# Substitutions in a minibinder against a pyrophosphokinase

The target is 2-amino-4-hydroxy-6-hydroxymethyldihydropteridine pyrophosphokinase from unclassified Elusimicrobiota.

Target sequence: MVTVYIGLGSNLGNRKNNINNALENLARLPDTILLKTSSLYNSSAIGPAQRDYINCVARITTSQPPQKLLDNLHEIERRMGRKKNRRWGPRLIDLDIIFYGRRIISGGNLAVPHREAARRRFVIEPMSEIAPGFVHPVIRKTMRTLRNNLRLTAKGQKVTIIPWKK

Starting binder sequence: MDELMKMLKKMFNIVEDEEDDREERREERRRRRRRGRGGGRRSEEDEEDDAVLAEIREAIFTMFEMLLALKKLLQ

This is the structural model for those sequences.
């Protein structure tokens, strides 16, 4: 069993409901246990004319290998669907592997740790909430330290915690 | 069964957080040694505590697997 951190994001439809449904699907994955979830965060989209994201992070434990886990995440994204009028349009839910234990994987369609995670407040804020002491295996700084640095250096990335009712 | 599962999740999260804290302390010792400040070596007690923590983690995981298997058999 390996402890894994999954990033969840939605900017289409009922964003909170999409996150909740994705968490339920994660909890039902074989050989996988959903251990903890962060609060929900509202984050501003980077591009013009895009709706804000709701983001969170989930801690899971799994015996699924990294590529199998990724395939399962893609299946959840696919089952939850896309906008009805677009075959290749935006997804209702985005699921990413942020950390797979302390492993460093680079190749094919999988990069762990996630290449952009340490620079994105919508990842690091929820990570620091649930795992402040977790040391990034490449950068070798805790989530707490990365959060403090990003609050100083990435002020243009607006991220605010929102109430989680369930 | 749900209450037992909830308790096991809480215990597992405690173990994960303690493992993170121990890794943070190890990283700080490595930085001090590189600076020549004398961070000291890990004691035998620290190594035994790491081993005990790993055993506890394995025990909790085994209990998860047993409960999931039992739940599947009952329904």
């Amino acid at each position: 069993m390996v402890t894994v951190y999954i990033g969840l994001g939605s900017n289409l439809g009922n964003r909170k409901n999409n996150i909740n449904n994705a968490l339920e699907n994660l909890a039902r994955l074989p050989d996988t246990i959903l251990l903890k979830t962060s609060s929900l965060y509202n984050s501003s989209a980077i591009g013009p004319a895009q709706r804000d994201y709701i983001n969170c992070v989930a801690r899971i434990t799994t015996s699924q290998p990294p590529q199998k886990l990724l395939d399962n995440l893609h299946e959840i994204e696919r089952r939850m669907g896309r906008k009805k009028n677009r075959r290749w349009g935006p997804r209702l839910i985005d699921l990413d592997i942020i950390f797979y234990g302390r492993r460093i994987i680079s190749g094919g369609n999988l990069a762990v740790p996630h290449r952009e995670a340490a620079r994105r407040r919508f990842v690091i804020e929820p990570m620091s909430e649930i795992a402040p002491g977790f040391v990034h295996p490449v950068i070798r700084k805790t989530m707490r330290t990365l959060r403090n640095n990003l609050r100083l250096t990435a002020k243009g990335q607006k991220v605010t915690i929102i109430p989680w009712k369930k | 069964m749900d209450e037992l599962m909830k308790m096991l999740k809480k215990m597992f999260n405690i173990v994960e957080d303690e493992e993170d804290d121990r890794e943070e302390r190890r990283e700080e010792r490595r930085r001090r040694r590189r600076r020549g400040r004398g961070g000291g070596r890990r004691s035998e007690e620290d190594e035994e505590d790491d081993a005990v923590l790993a055993e506890i983690r394995e025990a909790i995981f085994t209990m998860f697997e047993m409960l999931l298997a039992l739940k599947k058999l009952l329904q």

All structures and binding effects here are predicted by computation, not measured in a laboratory.

## Candidate 1: E27D

Does E27D strengthen predicted binding relative to its parent, the starting binder?

Result: No, predicted binding gets much weaker. Binder Glu27, in the first helix, rests against target Arg140, and the shorter aspartate forms a salt bridge with it. That seemingly favorable contact does not explain the loss.

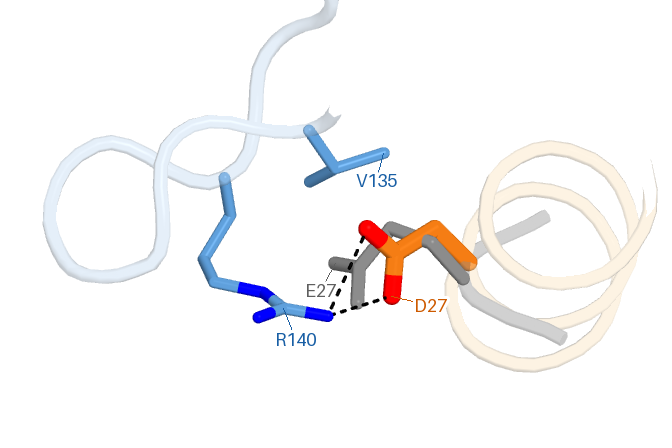
E27D near target Val135 and Arg140, with the old side chain gray, the new one orange and target residues blue. Here and below, any dashes link polar atoms that lie close in one sampled model; the discussion ignores those that don't recur across predictions.

## Candidate 2: E24I

With E24I, is binding tightened or loosened?

Result: Tightened, by prediction, so this candidate becomes the parent. In the binder's first helix, Glu24 touches target Thr142 and pairs with Arg144, whereas isoleucine lies against target Pro132, Gly133 and Arg144. A branched hydrocarbon may suit the proline ring and its neighbors better than a charge does.

Nearby, binder Asp20 gains contact with target Ala131 and Pro132, and trades packing against Phe134 for a hydrogen bond to its backbone. Binder Glu16 stops packing against target Thr3, and binder Asp17 loses its salt bridge to target Arg59.

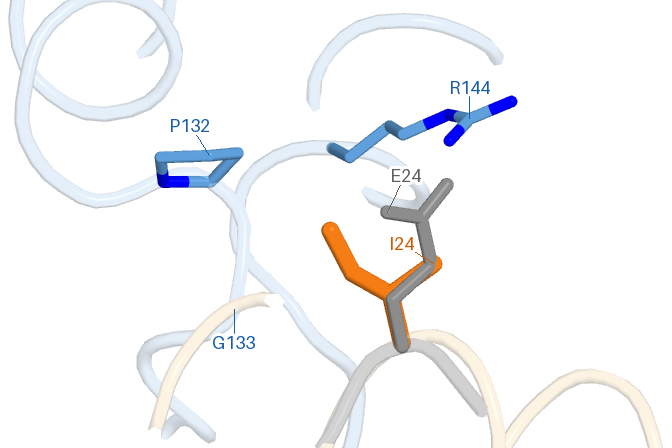
E24I beside target Pro132, Gly133 and Arg144, with the old binder overlaid on the new pose.

## Candidate 3: E16D+F61A

Would E16D+F61A make a stronger or a weaker binder?

Result: Much weaker, the prediction suggests. The parent's Glu16 leans on target Arg59, and its Phe61, in the second helix, covers target Met1 and Val2. The candidate cannot be placed reliably on the target. Shortening either side chain could remove support, but their effects cannot be separated.

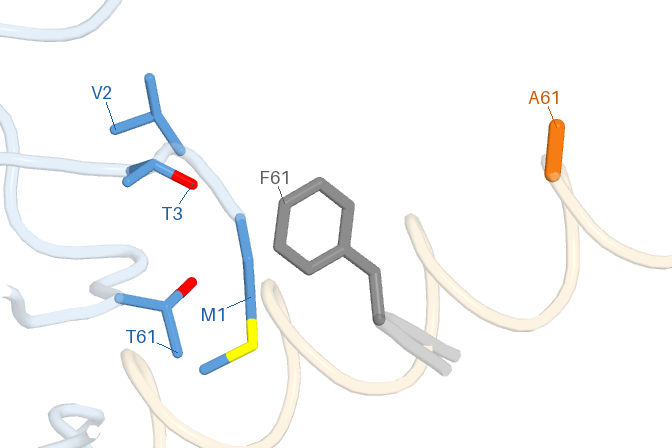
F61A overlaid on the parent's pose, near target Met1, Val2, Thr3 and Thr61.

## Candidate 4: M5Y+F61I

What is the net effect on binding of M5Y+F61I?

Result: A large predicted loss. The parent's Met5, early in the first helix, meets target Ile33, while its Phe61 meets target Met1 and Val2. No dependable bound arrangement emerges. The bulky tyrosine, the branched isoleucine or both may fit poorly.

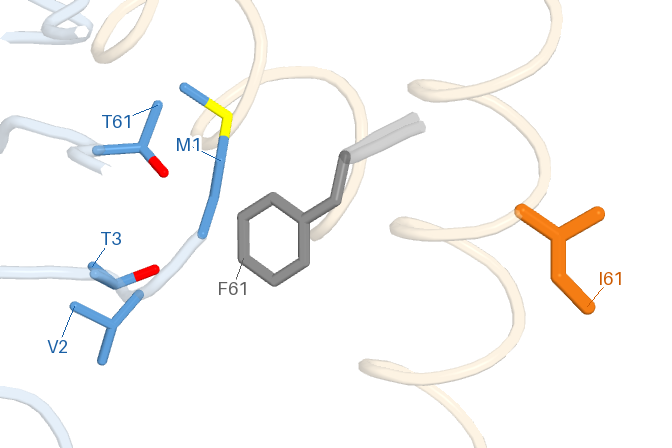
F61I overlaid on the parent's pose, near target Met1, Val2, Thr3 and Thr61.

## Candidate 5: E27I

Does E27I strengthen binding to the target?

Result: No, computed binding gets far weaker. In the current parent, Glu27 hydrogen-bonds to target Thr142 and Thr145, including the Thr142 backbone. Isoleucine's side chain cannot make such bonds, which may be why the candidate's placement is uncertain.

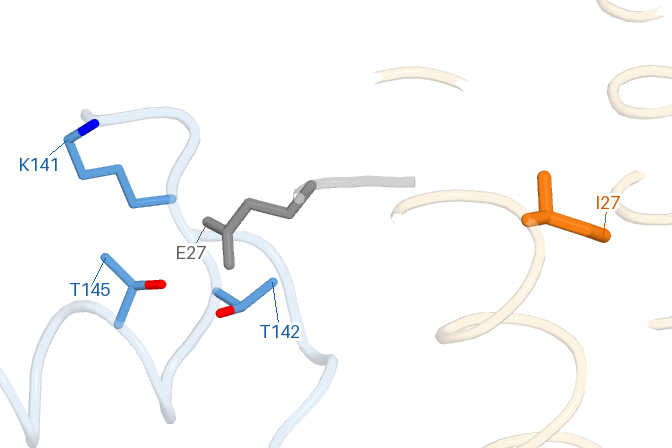
E27I overlaid on the parent's pose, near target Lys141, Thr142 and Thr145.

## Candidate 6: E27K+F61L

With E27K+F61L, is binding tightened or loosened?

Result: Loosened, by the look of the model. Binder Lys27 still touches target Thr142 but lacks glutamate's hydrogen bonds. Binder Leu61 only grazes target Met1 and Thr61, where phenylalanine covers Met1 and Val2. Elsewhere, binder Asp17 gains a salt bridge to target Lys36, and binder Asp20 loses its bond to the target's Phe134 backbone. Either substitution could contribute.

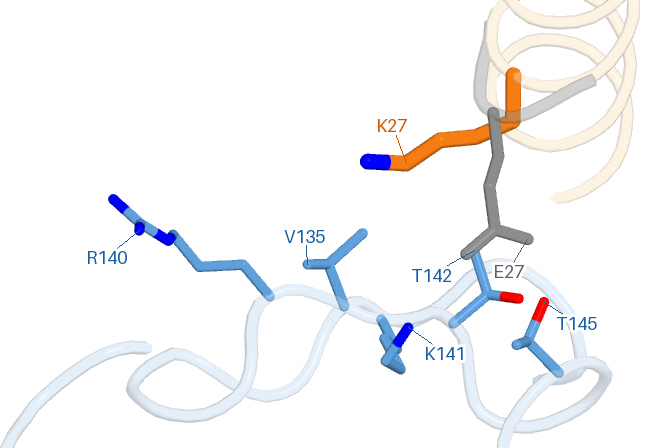
E27K among target Val135, Arg140, Lys141, Thr142 and Thr145.

## Candidate 7: F61W

Would the F61W candidate bind more strongly or more weakly?

Result: Far more weakly, as modelled. Binder Phe61 sits against target Met1 and Val2, and with tryptophan no trustworthy complex appears. The larger ring system may be too bulky beside the target's amino terminus.

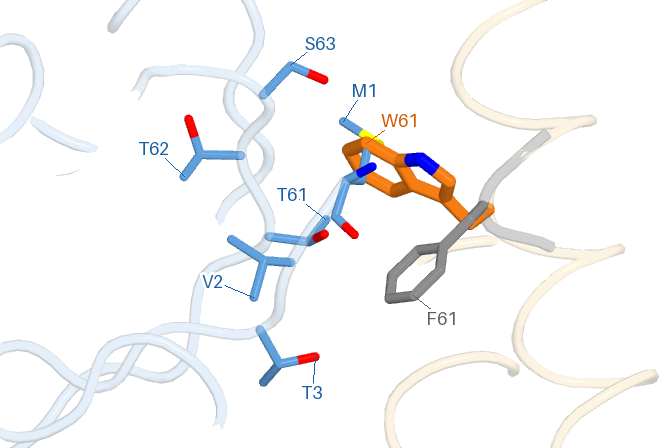
F61W overlaid on the parent's pose, near target Met1 to Thr3 and Thr61 to Ser63.

## Candidate 8: F64M

What is the net effect on binding when the parent receives F64M?

Result: A large computed loss. Binder Phe64, in the second helix, nestles against target Met1, Ile33, Leu35 and Thr61. With methionine, the binding position is unresolved. A flexible chain, though hydrophobic, probably covers this largely nonpolar patch less well than a broad ring.

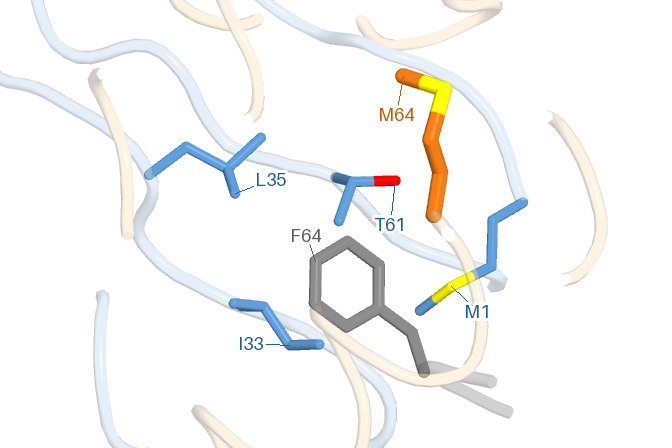
F64M overlaid on the parent's pose, near target Met1, Ile33, Leu35 and Thr61.

## Candidate 9: F64A

Does F64A strengthen binding?

Result: No, binding is expected to be much weaker. Alanine leaves only a methyl group where binder Phe64 spans the patch around target Ile33 and Leu35, and no reliable placement results. Together with F64M, this suggests that the ring's size and shape matter.

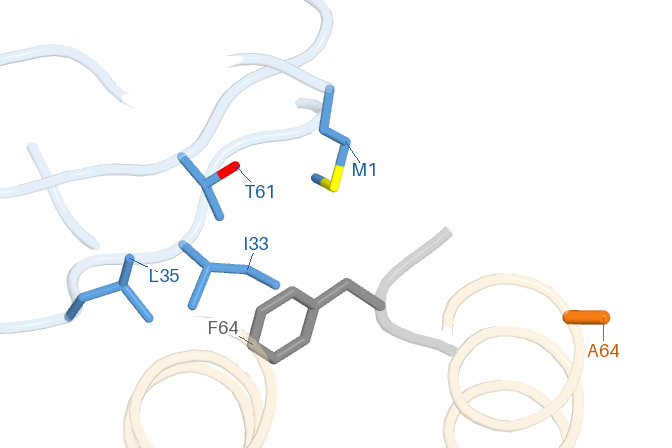
F64A overlaid on the parent's pose, near target Met1, Ile33, Leu35 and Thr61.

## Candidate 10: N13S+E23N

With N13S+E23N, is binding tightened or loosened?

Result: Seemingly neither, in the prediction, so the parent stays. In the first helix, binder Asn13 hydrogen-bonds to target Arg59 and the Leu35 backbone and touches Lys36, while serine makes no lasting contact. Binder Asn23 keeps glutamate's contacts with target Gly133 and Val135 and adds a hydrogen bond to the Gly133 backbone. Binder Glu16 gains a salt bridge to target Arg59, but binder Lys9 leaves target Ile33 and Leu35. The gains and losses may cancel.

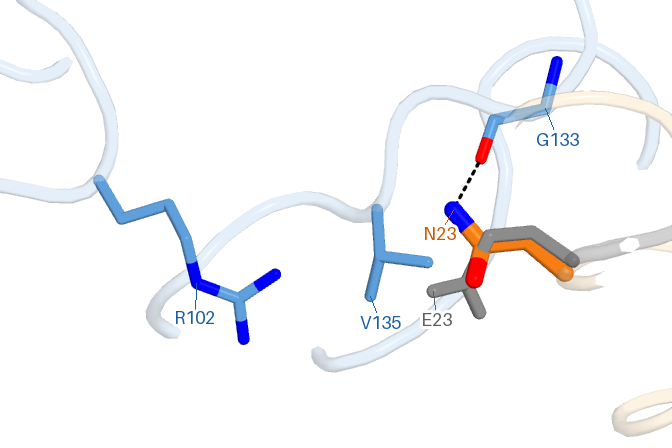
E23N beside target Arg102, Gly133 and Val135.

## Candidate 11: M5I

Would M5I give a stronger or a weaker binder?

Result: A far weaker one, by prediction. Binder Met5 reaches Ile33 on a target strand, and the candidate finds no convincing bound position. Isoleucine is also nonpolar, so methionine's reach and flexibility may be what counts.

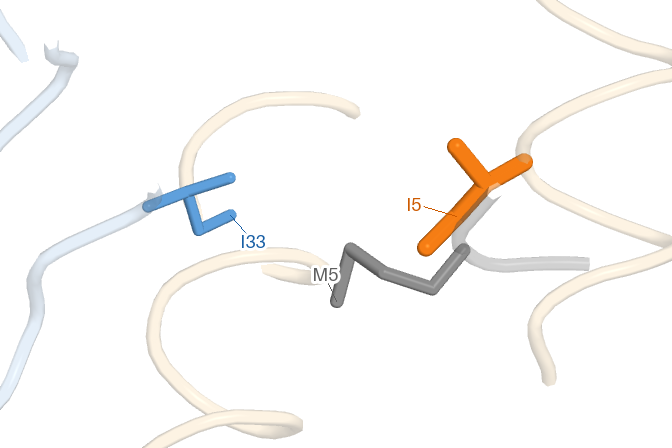
M5I overlaid on the parent's pose, near target Ile33.

## Candidate 12: D20S+E65V

What is the net effect on binding of D20S+E65V?

Result: A large modelled loss. Binder Asp20 lies along the target loop at Ala131 to Gly133, hydrogen-bonding to the Gly133 and Phe134 backbone. Binder Glu65, in the second helix, touches target Met1 and bonds to its backbone. The candidate's placement is uncertain. Serine is shorter and valine's side chain cannot hydrogen-bond, so either could release an anchor.

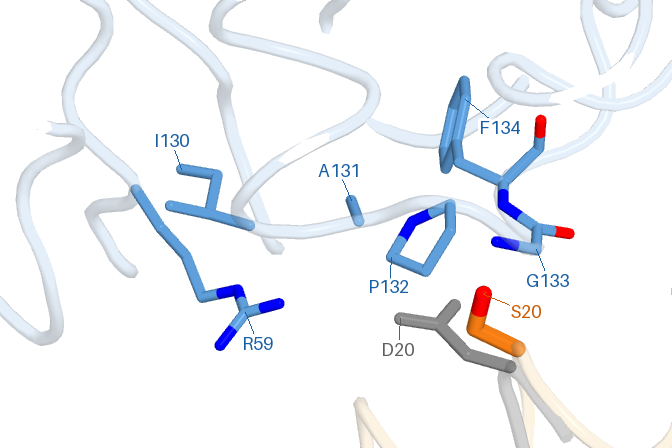
D20S overlaid on the parent's pose, near target Arg59 and Ile130 to Phe134.

## Candidate 13: E16I+F61L

Does E16I+F61L strengthen binding?

Result: Yes, it strengthens predicted binding, and this candidate becomes the parent. Binder Ile16 rests against target Arg59, as glutamate does. Binder Leu61 settles on target Thr61 in place of Met1 and Val2, and binder Phe64 also loses touch with target Met1. These contacts do not clearly explain the gain, and neither substitution is tested alone. Leucine is apparently tolerated here, which hints that E27K drives the loss in E27K+F61L.

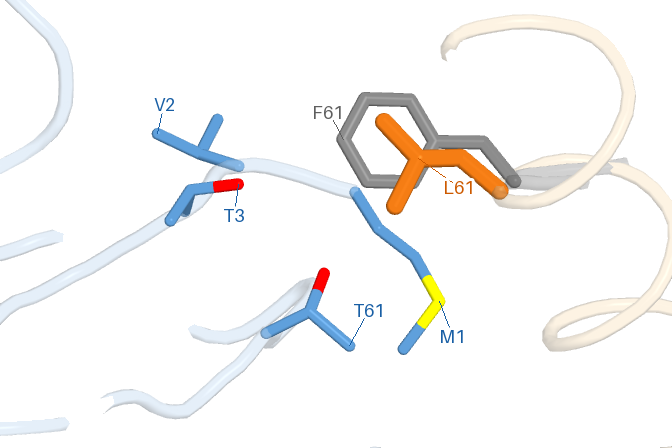
F61L beside target Met1, Val2, Thr3 and Thr61.

## Candidate 14: R29L+T62A

With R29L+T62A, is binding tightened or loosened?

Result: Apparently neither, as computed, and the parent is kept. Binder positions 29 and 62, in the first and second helices respectively, make no persistent target contact before or after, which probably explains the tolerance.

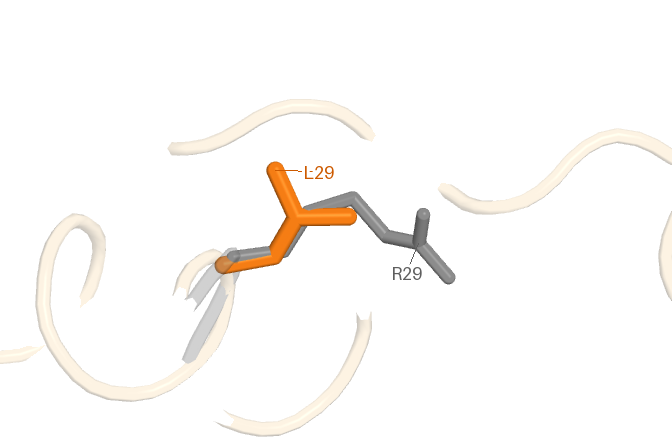
R29L, with no target residue close enough to draw.

## Candidate 15: M1L

Would M1L make a stronger or a weaker binder?

Result: Neither; it is predicted to be about equivalent and is not carried forward. At the binder's amino-terminal loop, neither methionine nor leucine steadily engages the target.

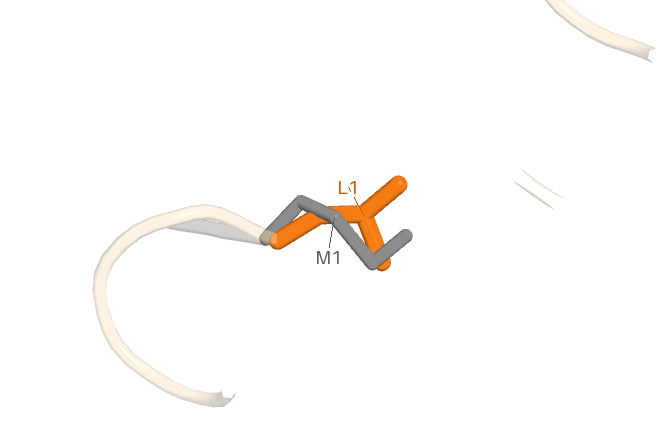
M1L in the binder, with no target residue near enough to show.

## The final design and what the target wants

The best design overall is candidate 13, which carries E16I+E24I+F61L and is predicted to bind far better than the starting binder.

Final sequence: MDELMKMLKKMFNIVIDEEDDREIRREERRRRRRRGRGGGRRSEEDEEDDAVLAEIREAILTMFEMLLALKKLLQ

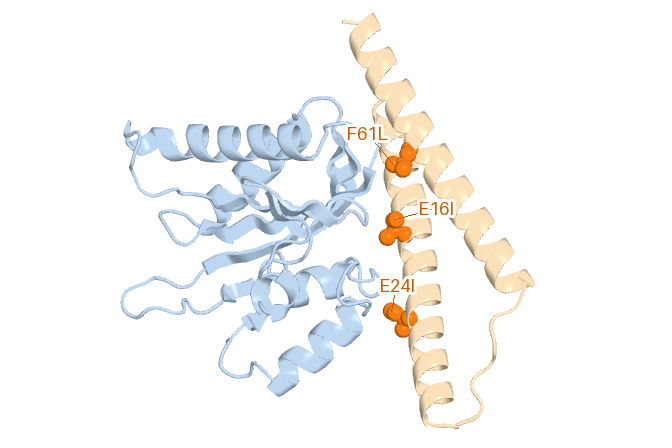
The whole final complex, with the target pale blue, the binder pale orange and side chains that differ from the start as orange spheres.

The predictions favor nonpolar cover over target Ile33 and Leu35, particularly an aromatic ring at binder position 64 and a flexible methionine at 5. Binder Lys9, Phe12 and Leu68 share this patch but are untested.

Along the target's surface from Ala131 to Thr145, they favor a hydrophobic isoleucine at binder position 24 and a hydrogen-bonding glutamate at 27. Binder Ile16 and Leu61, facing target Arg59 and Thr61, are favored as a pair. Keeping binder Asp20 and Glu65, which bond to the target's backbone, is likewise supported only jointly.

The predictions argue against aspartate or isoleucine at binder position 27, tryptophan at 61, isoleucine at 5 and removing the ring at 64. They show no clear benefit from the substitutions at binder positions 1, 29 and 62, which lack steady contact with the target.